Q: The target is the type IV Mrr restriction endonuclease domain-containing protein from Ignavibacteriota, and the binder is an 88-residue minibinder.

Target: MNTDRRRDVDLLIEEFWKKGYLTLYRKFGTYLPEPSNIGEFEVDVIAKLKDNFAIGITLSDQDFKDSSFIKNKLSYLAQRQTRGSNKKVQLFVGVSLLNLKYAKTLLDELDPETKKNIKLFPITDKPDLLIRKENRAEKILFS

Starting binder: SSEAKREIRRRLRELFRELMELAEKGQGEGISEEEKEEIVKEMKKKAKSFLKEIEKEFPEEKELVSAARELVEEVLKRYIQVIEISPN

Predicted complex (target, then binder):
Amino acid sequence: MNTDRRRDVDLLIEEFWKKGYLTLYRKFGTYLPEPSNIGEFEVDVIAKLKDNFAIGITLSDQDFKDSSFIKNKLSYLAQRQTRGSNKKVQLFVGVSLLNLKYAKTLLDELDPETKKNIKLFPITDKPDLLIRKENRAEKILFS
Amino acid sequence: SSEAKREIRRRLRELFRELMELAEKGQGEGISEEEKEEIVKEMKKKAKSFLKEIEKEFPEEKELVSAARELVEEVLKRYIQVIEISPN
């Protein structure tokens, strides 16, 4: 299992919880199902707050080696709407502090209306006691 | 035992589905603070009842029961948090 990727997804999901979202699907889930691709793109989190859906992804150092791919992915995912309500889906993007400035540069290259629908979250190295307890218990129960 | 672990997993997934449904109800449009409080009370009751049943049914599985308690308590906290954050 890729523990660095799981940790990044866990930290991104914590931001969703802080904003009141219910996580429906997540990568590296044990009691939640894994998300399907949206279009051709893998996503890490699908969540909702009332009737508002949100998509979460994390971008690694490796991902930033292909800026064209990142821009395509961001543009496509940030333009999604729910089928029944036509409400725009919010896109949350977790990036390391080292990549934050570059990520902002890439967002500035996107269409302004698309950019408005994207929220960047810096992923820090600070430990989160809740995530650590949850991961230990999940490993015992779901490994 | 592997059978105990499988059954505890199944029950955990069922509990968490029920808690998510209650959390979604607690985020409902126009919901009162009194209604939110009743939903949180029901969540706590379901979680407490679940843990009592697991402890009674699997008394020899101390590691699994301890892990289940830890997980239920942390996930319950998350679902309560999203109700308390949601505006009326």

How does the binder sit?

A: Its first and third helices lie against the target, covering Trp17, Leu22, Tyr31, Leu141 and Phe142. All structures and outcomes here are computed predictions, untested by experiment.

Q: Each step makes swaps in the binder's running best. What do Phe16→Leu and Arg78→Gln do?

A: The modelled interface deteriorates sharply. Leu16 still meets target Tyr31, but neutral Gln78 loses arginine's salt bridges to target Glu14 and Glu134, a plausible cause.

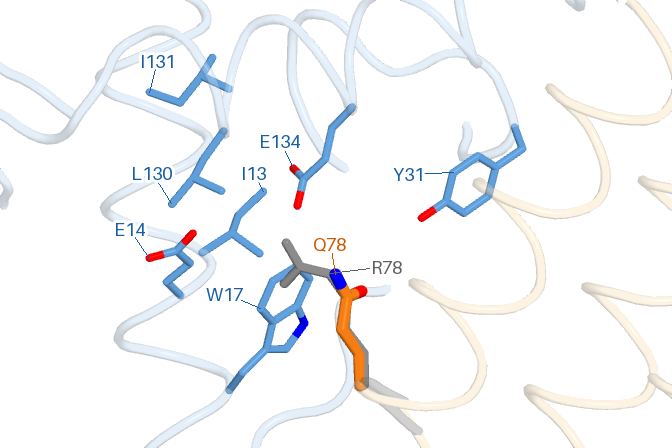
Arg78→Gln near target Glu14, Trp17 and Glu134, with the old side chain gray, the new orange and target residues blue. Only one of the repeated predictions is pictured each time, with dashes for its possible hydrogen bonds; some don't hold up in repeat predictions, and the text doesn't count them.

Q: And Glu21→Lys with Gln81→Asn?

A: The modelled interface improves, and both swaps are kept. The contacts don't explain why: position 21 has no lasting partner, and position 81 only grazes target Trp17, losing a faint touch on Lys18.

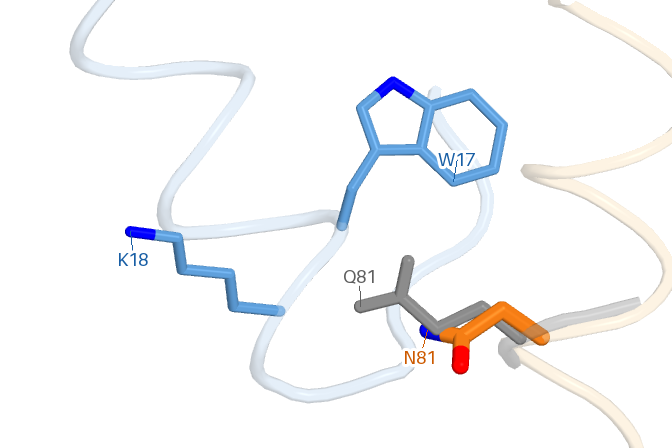
Gln81→Asn beside target Trp17 and Lys18.

Q: What about Leu12→Phe and Val82→Leu?

A: The modelled interface deteriorates. On the first helix, Phe12 trades target Leu141 for Tyr31; on the third, Leu82 spreads onto target Tyr21 and Leu22. The added bulk may disturb the fit, since binder Leu71 also leaves target Tyr31.

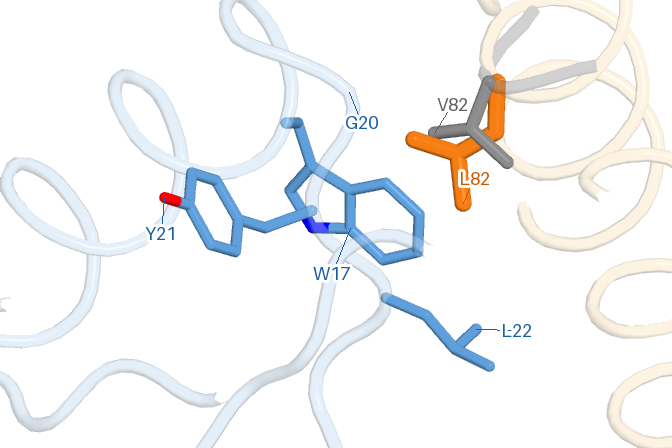
Val82→Leu among target Trp17, Gly20, Tyr21 and Leu22.

Q: Arg9→Val and Glu74→Met?

A: The modelled interface holds level, so neither is kept. Val9 loses a hydrogen bond to target Leu141's backbone but still covers Leu141 and Phe142. Met74 meets target Lys133 and Glu134 instead of Leu130 and Lys133.

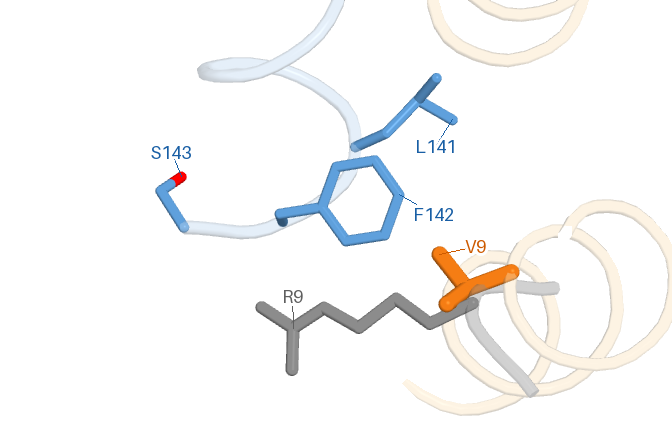
Arg9→Val by target Leu141, Phe142 and Ser143.

Q: How do Glu63→Asn, Glu70→Thr and Tyr79→Phe fare?

A: They leave the modelled interface much the same. Along the third helix, Asn63 loosens from target Ile140, while Thr70 adds target Lys133. Phe79 retains target Trp17 and Leu22, suggesting tyrosine's hydroxyl is dispensable.

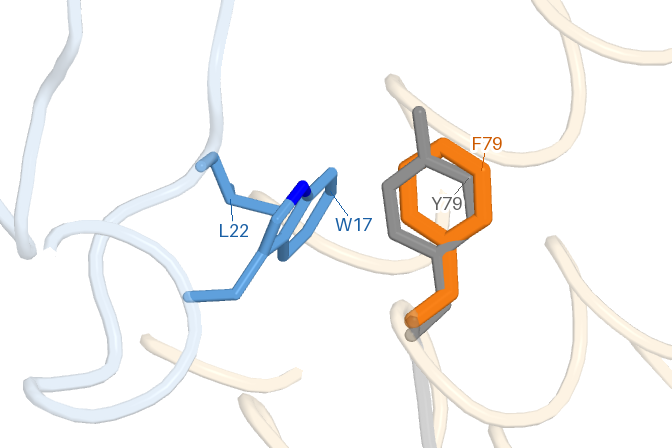
Tyr79→Phe against target Trp17 and Leu22.

Q: What follows from Met20→Leu and Val82→Ala?

A: The modelled interface improves, giving a new running best. Binder Leu20 contacts target Leu22 as well as Leu24, while Ala82 keeps target Gly20 but releases Trp17. Binder Gln27 gains a hydrogen bond to target Lys50's backbone. Snugger nonpolar packing may help, though neither swap is isolated.

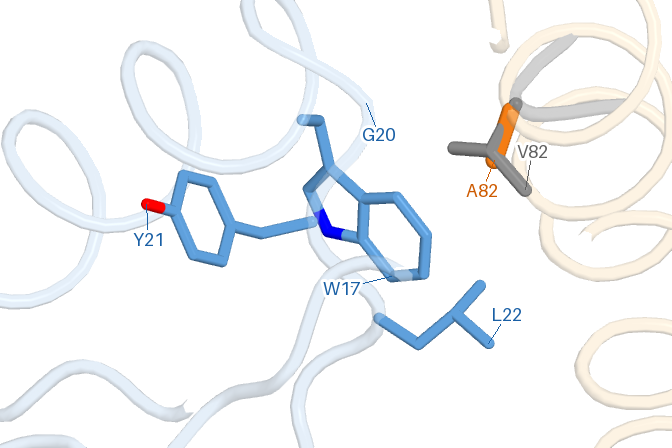
Val82→Ala near target Trp17 and Gly20.

Q: Gln27→Lys, Ala68→Tyr and Leu71→Phe?

A: The modelled interface deteriorates badly, with no reliable placement of the binder. Gln27 had bonded to the target's backbone, Ala68 skimmed target Leu141, and Leu71 nestled against target Tyr31 and Leu141. Two new rings may crowd that patch.

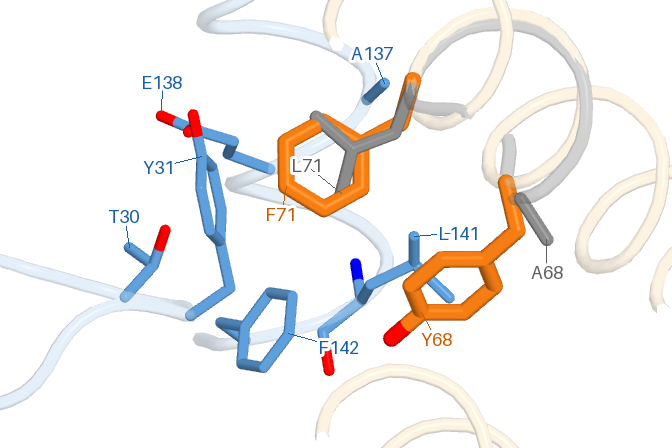
Leu71→Phe and Ala68→Tyr, overlaid on the earlier pose, near target Tyr31 and Leu141.

Q: What of Leu20→Tyr, Glu74→Gly and Asn81→Gln?

A: Here the modelled interface deteriorates. Tyr20 retains target Leu22 and Leu24, and Gln81 makes only faint contact. Gly74 removes a negative charge near target Glu134, but offers little packing and may weaken the helix. Binder Glu70 loses its salt bridge to target Arg136.

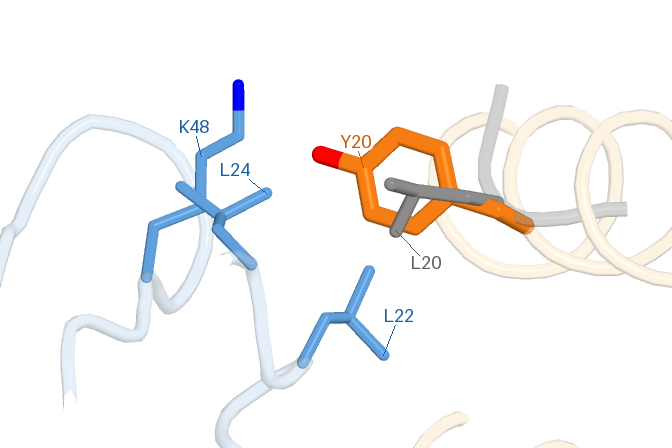
Leu20→Tyr by target Leu22, Leu24 and Lys48.

Q: And Val75→Ala with Arg78→Thr?

A: The modelled interface deteriorates severely, leaving the binder's position uncertain. Val75 had rested on target Tyr31, and Arg78 had bridged target Glu14 and Glu134. The smaller, uncharged replacements probably cannot do those jobs.

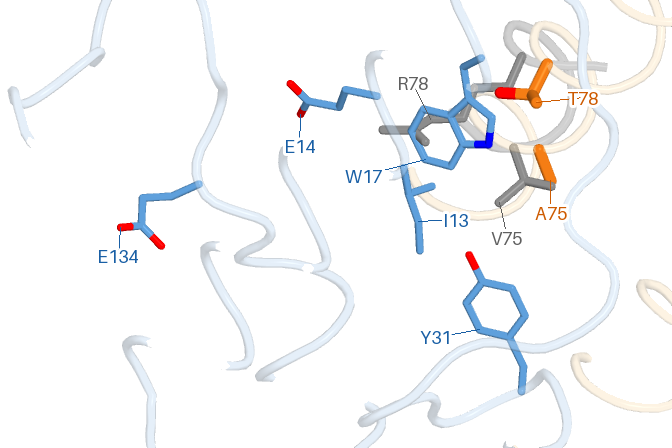
Arg78→Thr and Val75→Ala near target Glu14, Trp17, Tyr31 and Glu134.

Q: Phe16→Leu, Gly28→Ser and Glu74→Val?

A: The modelled interface improves, and all three carry forward. Leu16 keeps target Tyr31, and Ser28, in a loop, brushes target Lys50. Val74 lies against target Leu130 and Glu134 without glutamate's repulsion. That may help, although the Met74 and Gly74 steps also removed the charge and gained nothing.

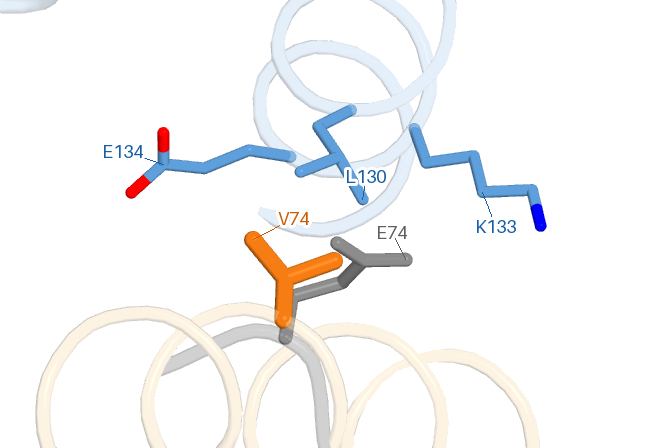
Glu74→Val beside target Leu130, Lys133 and Glu134.

Q: What happens with Arg13→Lys and Glu24→Met?

A: The modelled interface is essentially unchanged. Lys13 gives up a hydrogen bond to target Thr30's backbone, and Met24 a salt bridge to target Lys48. Both retain their nonpolar contacts, which may matter more here.

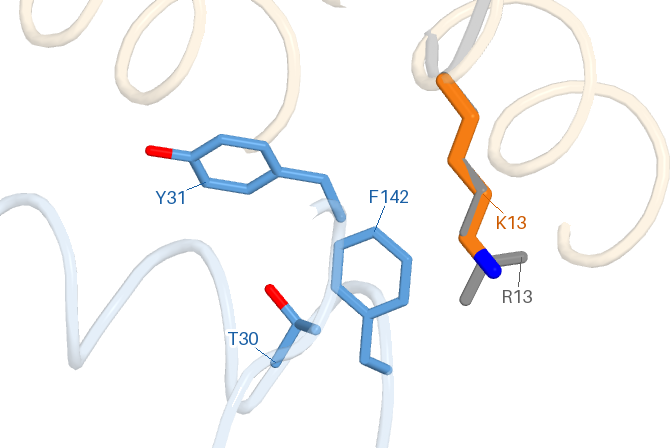
Arg13→Lys near target Thr30, Tyr31 and Phe142.

Q: Leu71→Val and Arg78→Asn?

A: The modelled interface deteriorates steeply. Shorter Val71 keeps target Tyr31 but no longer reaches Glu134 or Leu141. Asn78 forfeits the salt bridges, and binder Tyr79 and Ala82 come away from target Trp17, suggesting a loosened third helix.

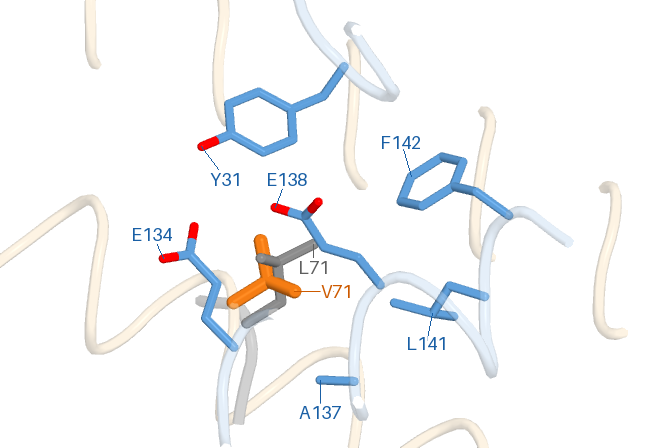
Leu71→Val among target Tyr31, Glu134 and Leu141.

Q: How about Leu64→Thr and Leu71→Asp?

A: Together they make the modelled interface deteriorate greatly. Thr64 loses faint contacts with target Ile140 and Leu141. Asp71 hydrogen-bonds to target Tyr31 but leaves Leu141, and the binder shifts, detaching its Lys5 from the target's tail. A charge probably suits this greasy patch poorly.

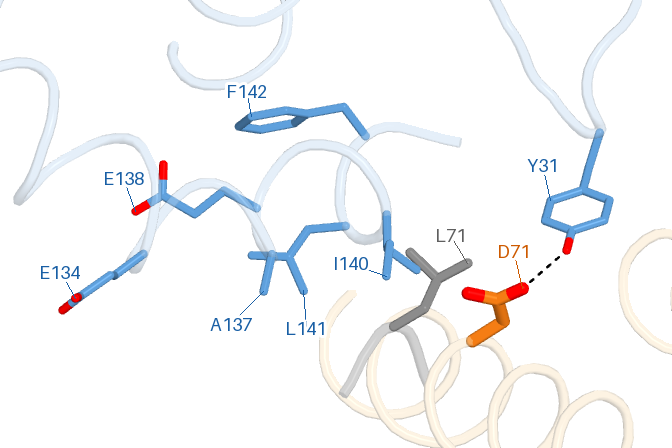
Leu71→Asp near target Tyr31, Ile140 and Leu141.

Q: Gln27→Arg, Ala67→His and Lys77→Arg?

A: The modelled interface deteriorates drastically, and no dependable arrangement emerges. Gln27 had bonded to the backbone of target Gly20 and Lys50, Ala67 fitted against target Ala137, Ile140 and Leu141, and Lys77 touched target Leu130. Each replacement is larger, so crowding is possible.

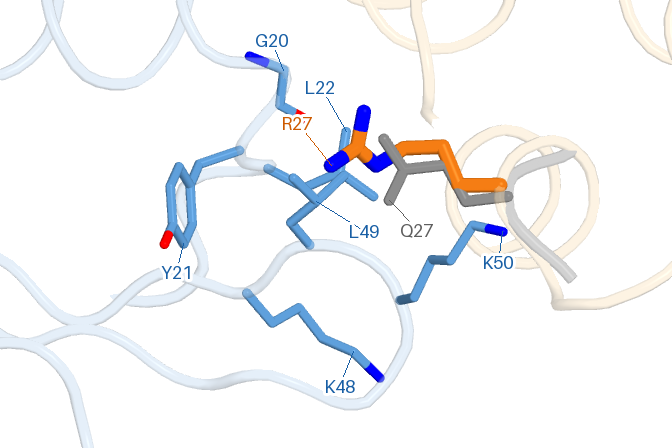
Gln27→Arg, overlaid on the earlier pose, near target Gly20, Leu22 and Lys50.

Q: And Lys5→Leu with Leu16→Phe?

A: The modelled interface stays about level. Leu5 cannot form lysine's hydrogen bonds to the backbone of target Ile140 and Ser143, but still touches Leu141. Position 16 meets target Tyr31 either way, which points to Arg78→Gln as the first step's problem.

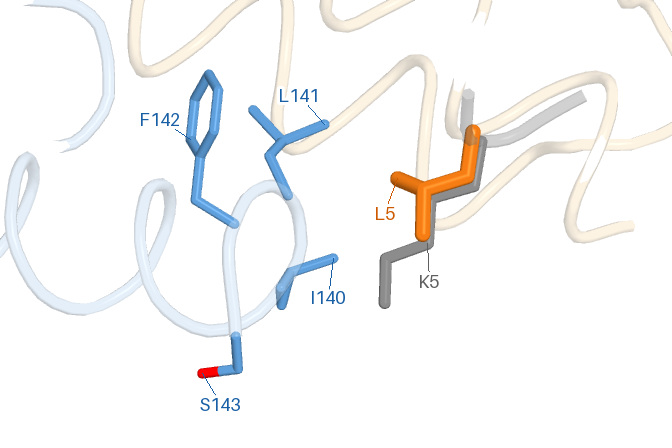
Lys5→Leu by target Ile140, Leu141 and Ser143.

Q: What do Gln27→Tyr and Pro87→Lys bring?

A: The modelled interface deteriorates heavily. Tyr27 touches more of the target, including Lys48 and Leu49, but loses the bond to Lys50's backbone. Lys87 gives up the loop's hydrogen bond to target Lys50, and distant binder Lys5 loses its contacts.

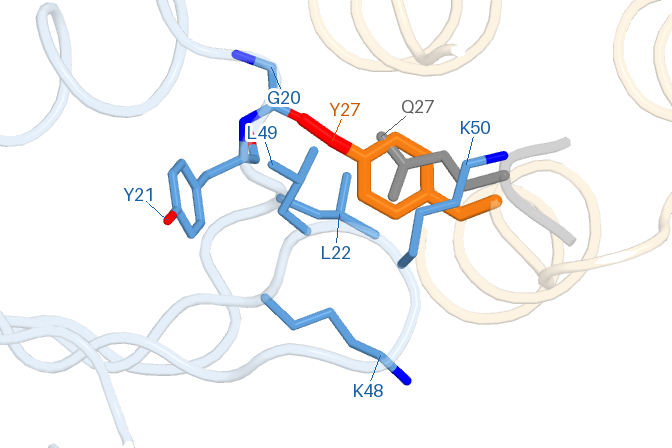
Gln27→Tyr among target Gly20, Tyr21, Leu22 and Lys50.

Q: And Leu20→Phe with Gln27→Tyr?

A: Again the modelled interface deteriorates sharply. Phe20 adds target Leu32, and Tyr27 bonds to target Gly20, Lys48 and Lys50. Yet binder Ala23 and Glu24 leave target Leu22, and binder Arg13 leaves Tyr31. The rings may prop the first helix away.

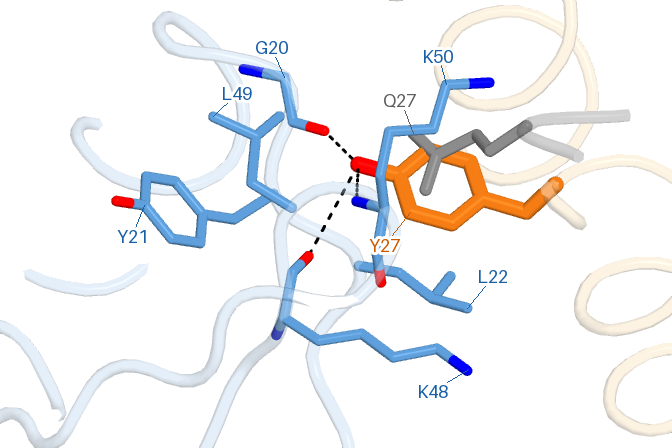
Gln27→Tyr near target Gly20, Leu22, Lys48 and Lys50.

Q: Glu35→Lys and Ser86→Val?

A: Little changes in the modelled interface. Position 35, on the second helix, has no lasting partner. Val86 settles against target Gly20, Leu49 and Lys50, but binder Gln27 loses its bond to that lysine, perhaps offsetting the gain.

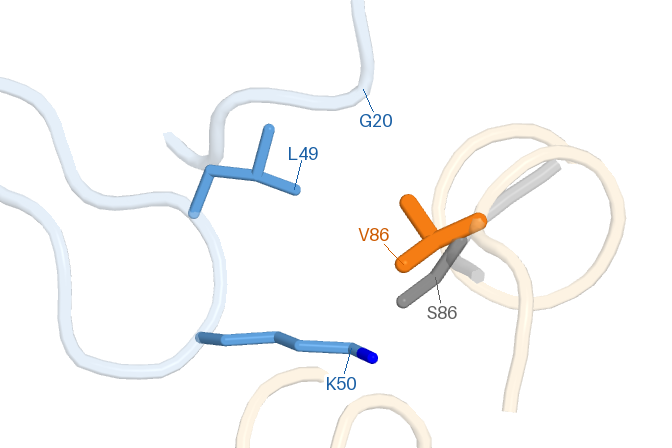
Ser86→Val beside target Gly20, Leu49 and Lys50.

Q: Which design is best overall?

A: The one carrying Phe16→Leu, Met20→Leu, Glu21→Lys, Gly28→Ser, Glu74→Val, Gln81→Asn and Val82→Ala. Its modelled interface is confidently predicted and greatly improves on the start.

Final binder: SSEAKREIRRRLRELLRELLKLAEKGQSEGISEEEKEEIVKEMKKKAKSFLKEIEKEFPEEKELVSAARELVEVVLKRYINAIEISPN

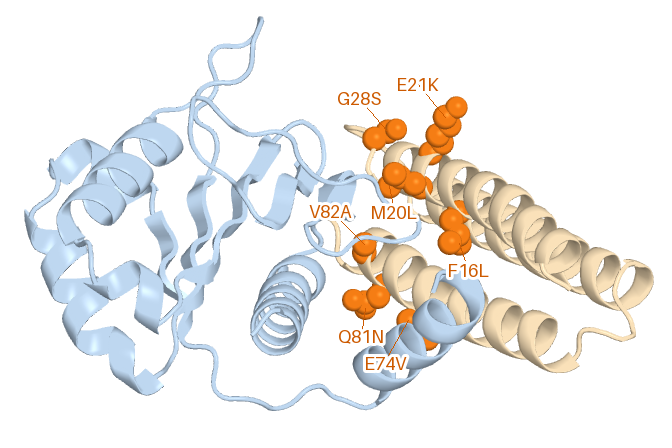
The final complex, with the target pale blue, the binder pale orange and side chains differing from the start as orange spheres.

Q: What does this target want from a binder?

A: The predictions favor Arg78 between target Glu14 and Glu134, Leu71 against target Tyr31 and Leu141, and Gln27 bonding to the backbone of target Gly20 and Lys50. Every step replacing one of these deteriorates sharply, though always with other swaps present.

Around them, the predictions favor modest nonpolar side chains at binder positions 12, 20, 74 and 75, and small ones at 67 and 82. Binder positions 5, 9, 13 and 24 seem able to lose polar bonds while their packing remains. Avoid a neutral residue at 78, a charge at 71, and extra bulk at 20 or 27, even when it adds contacts.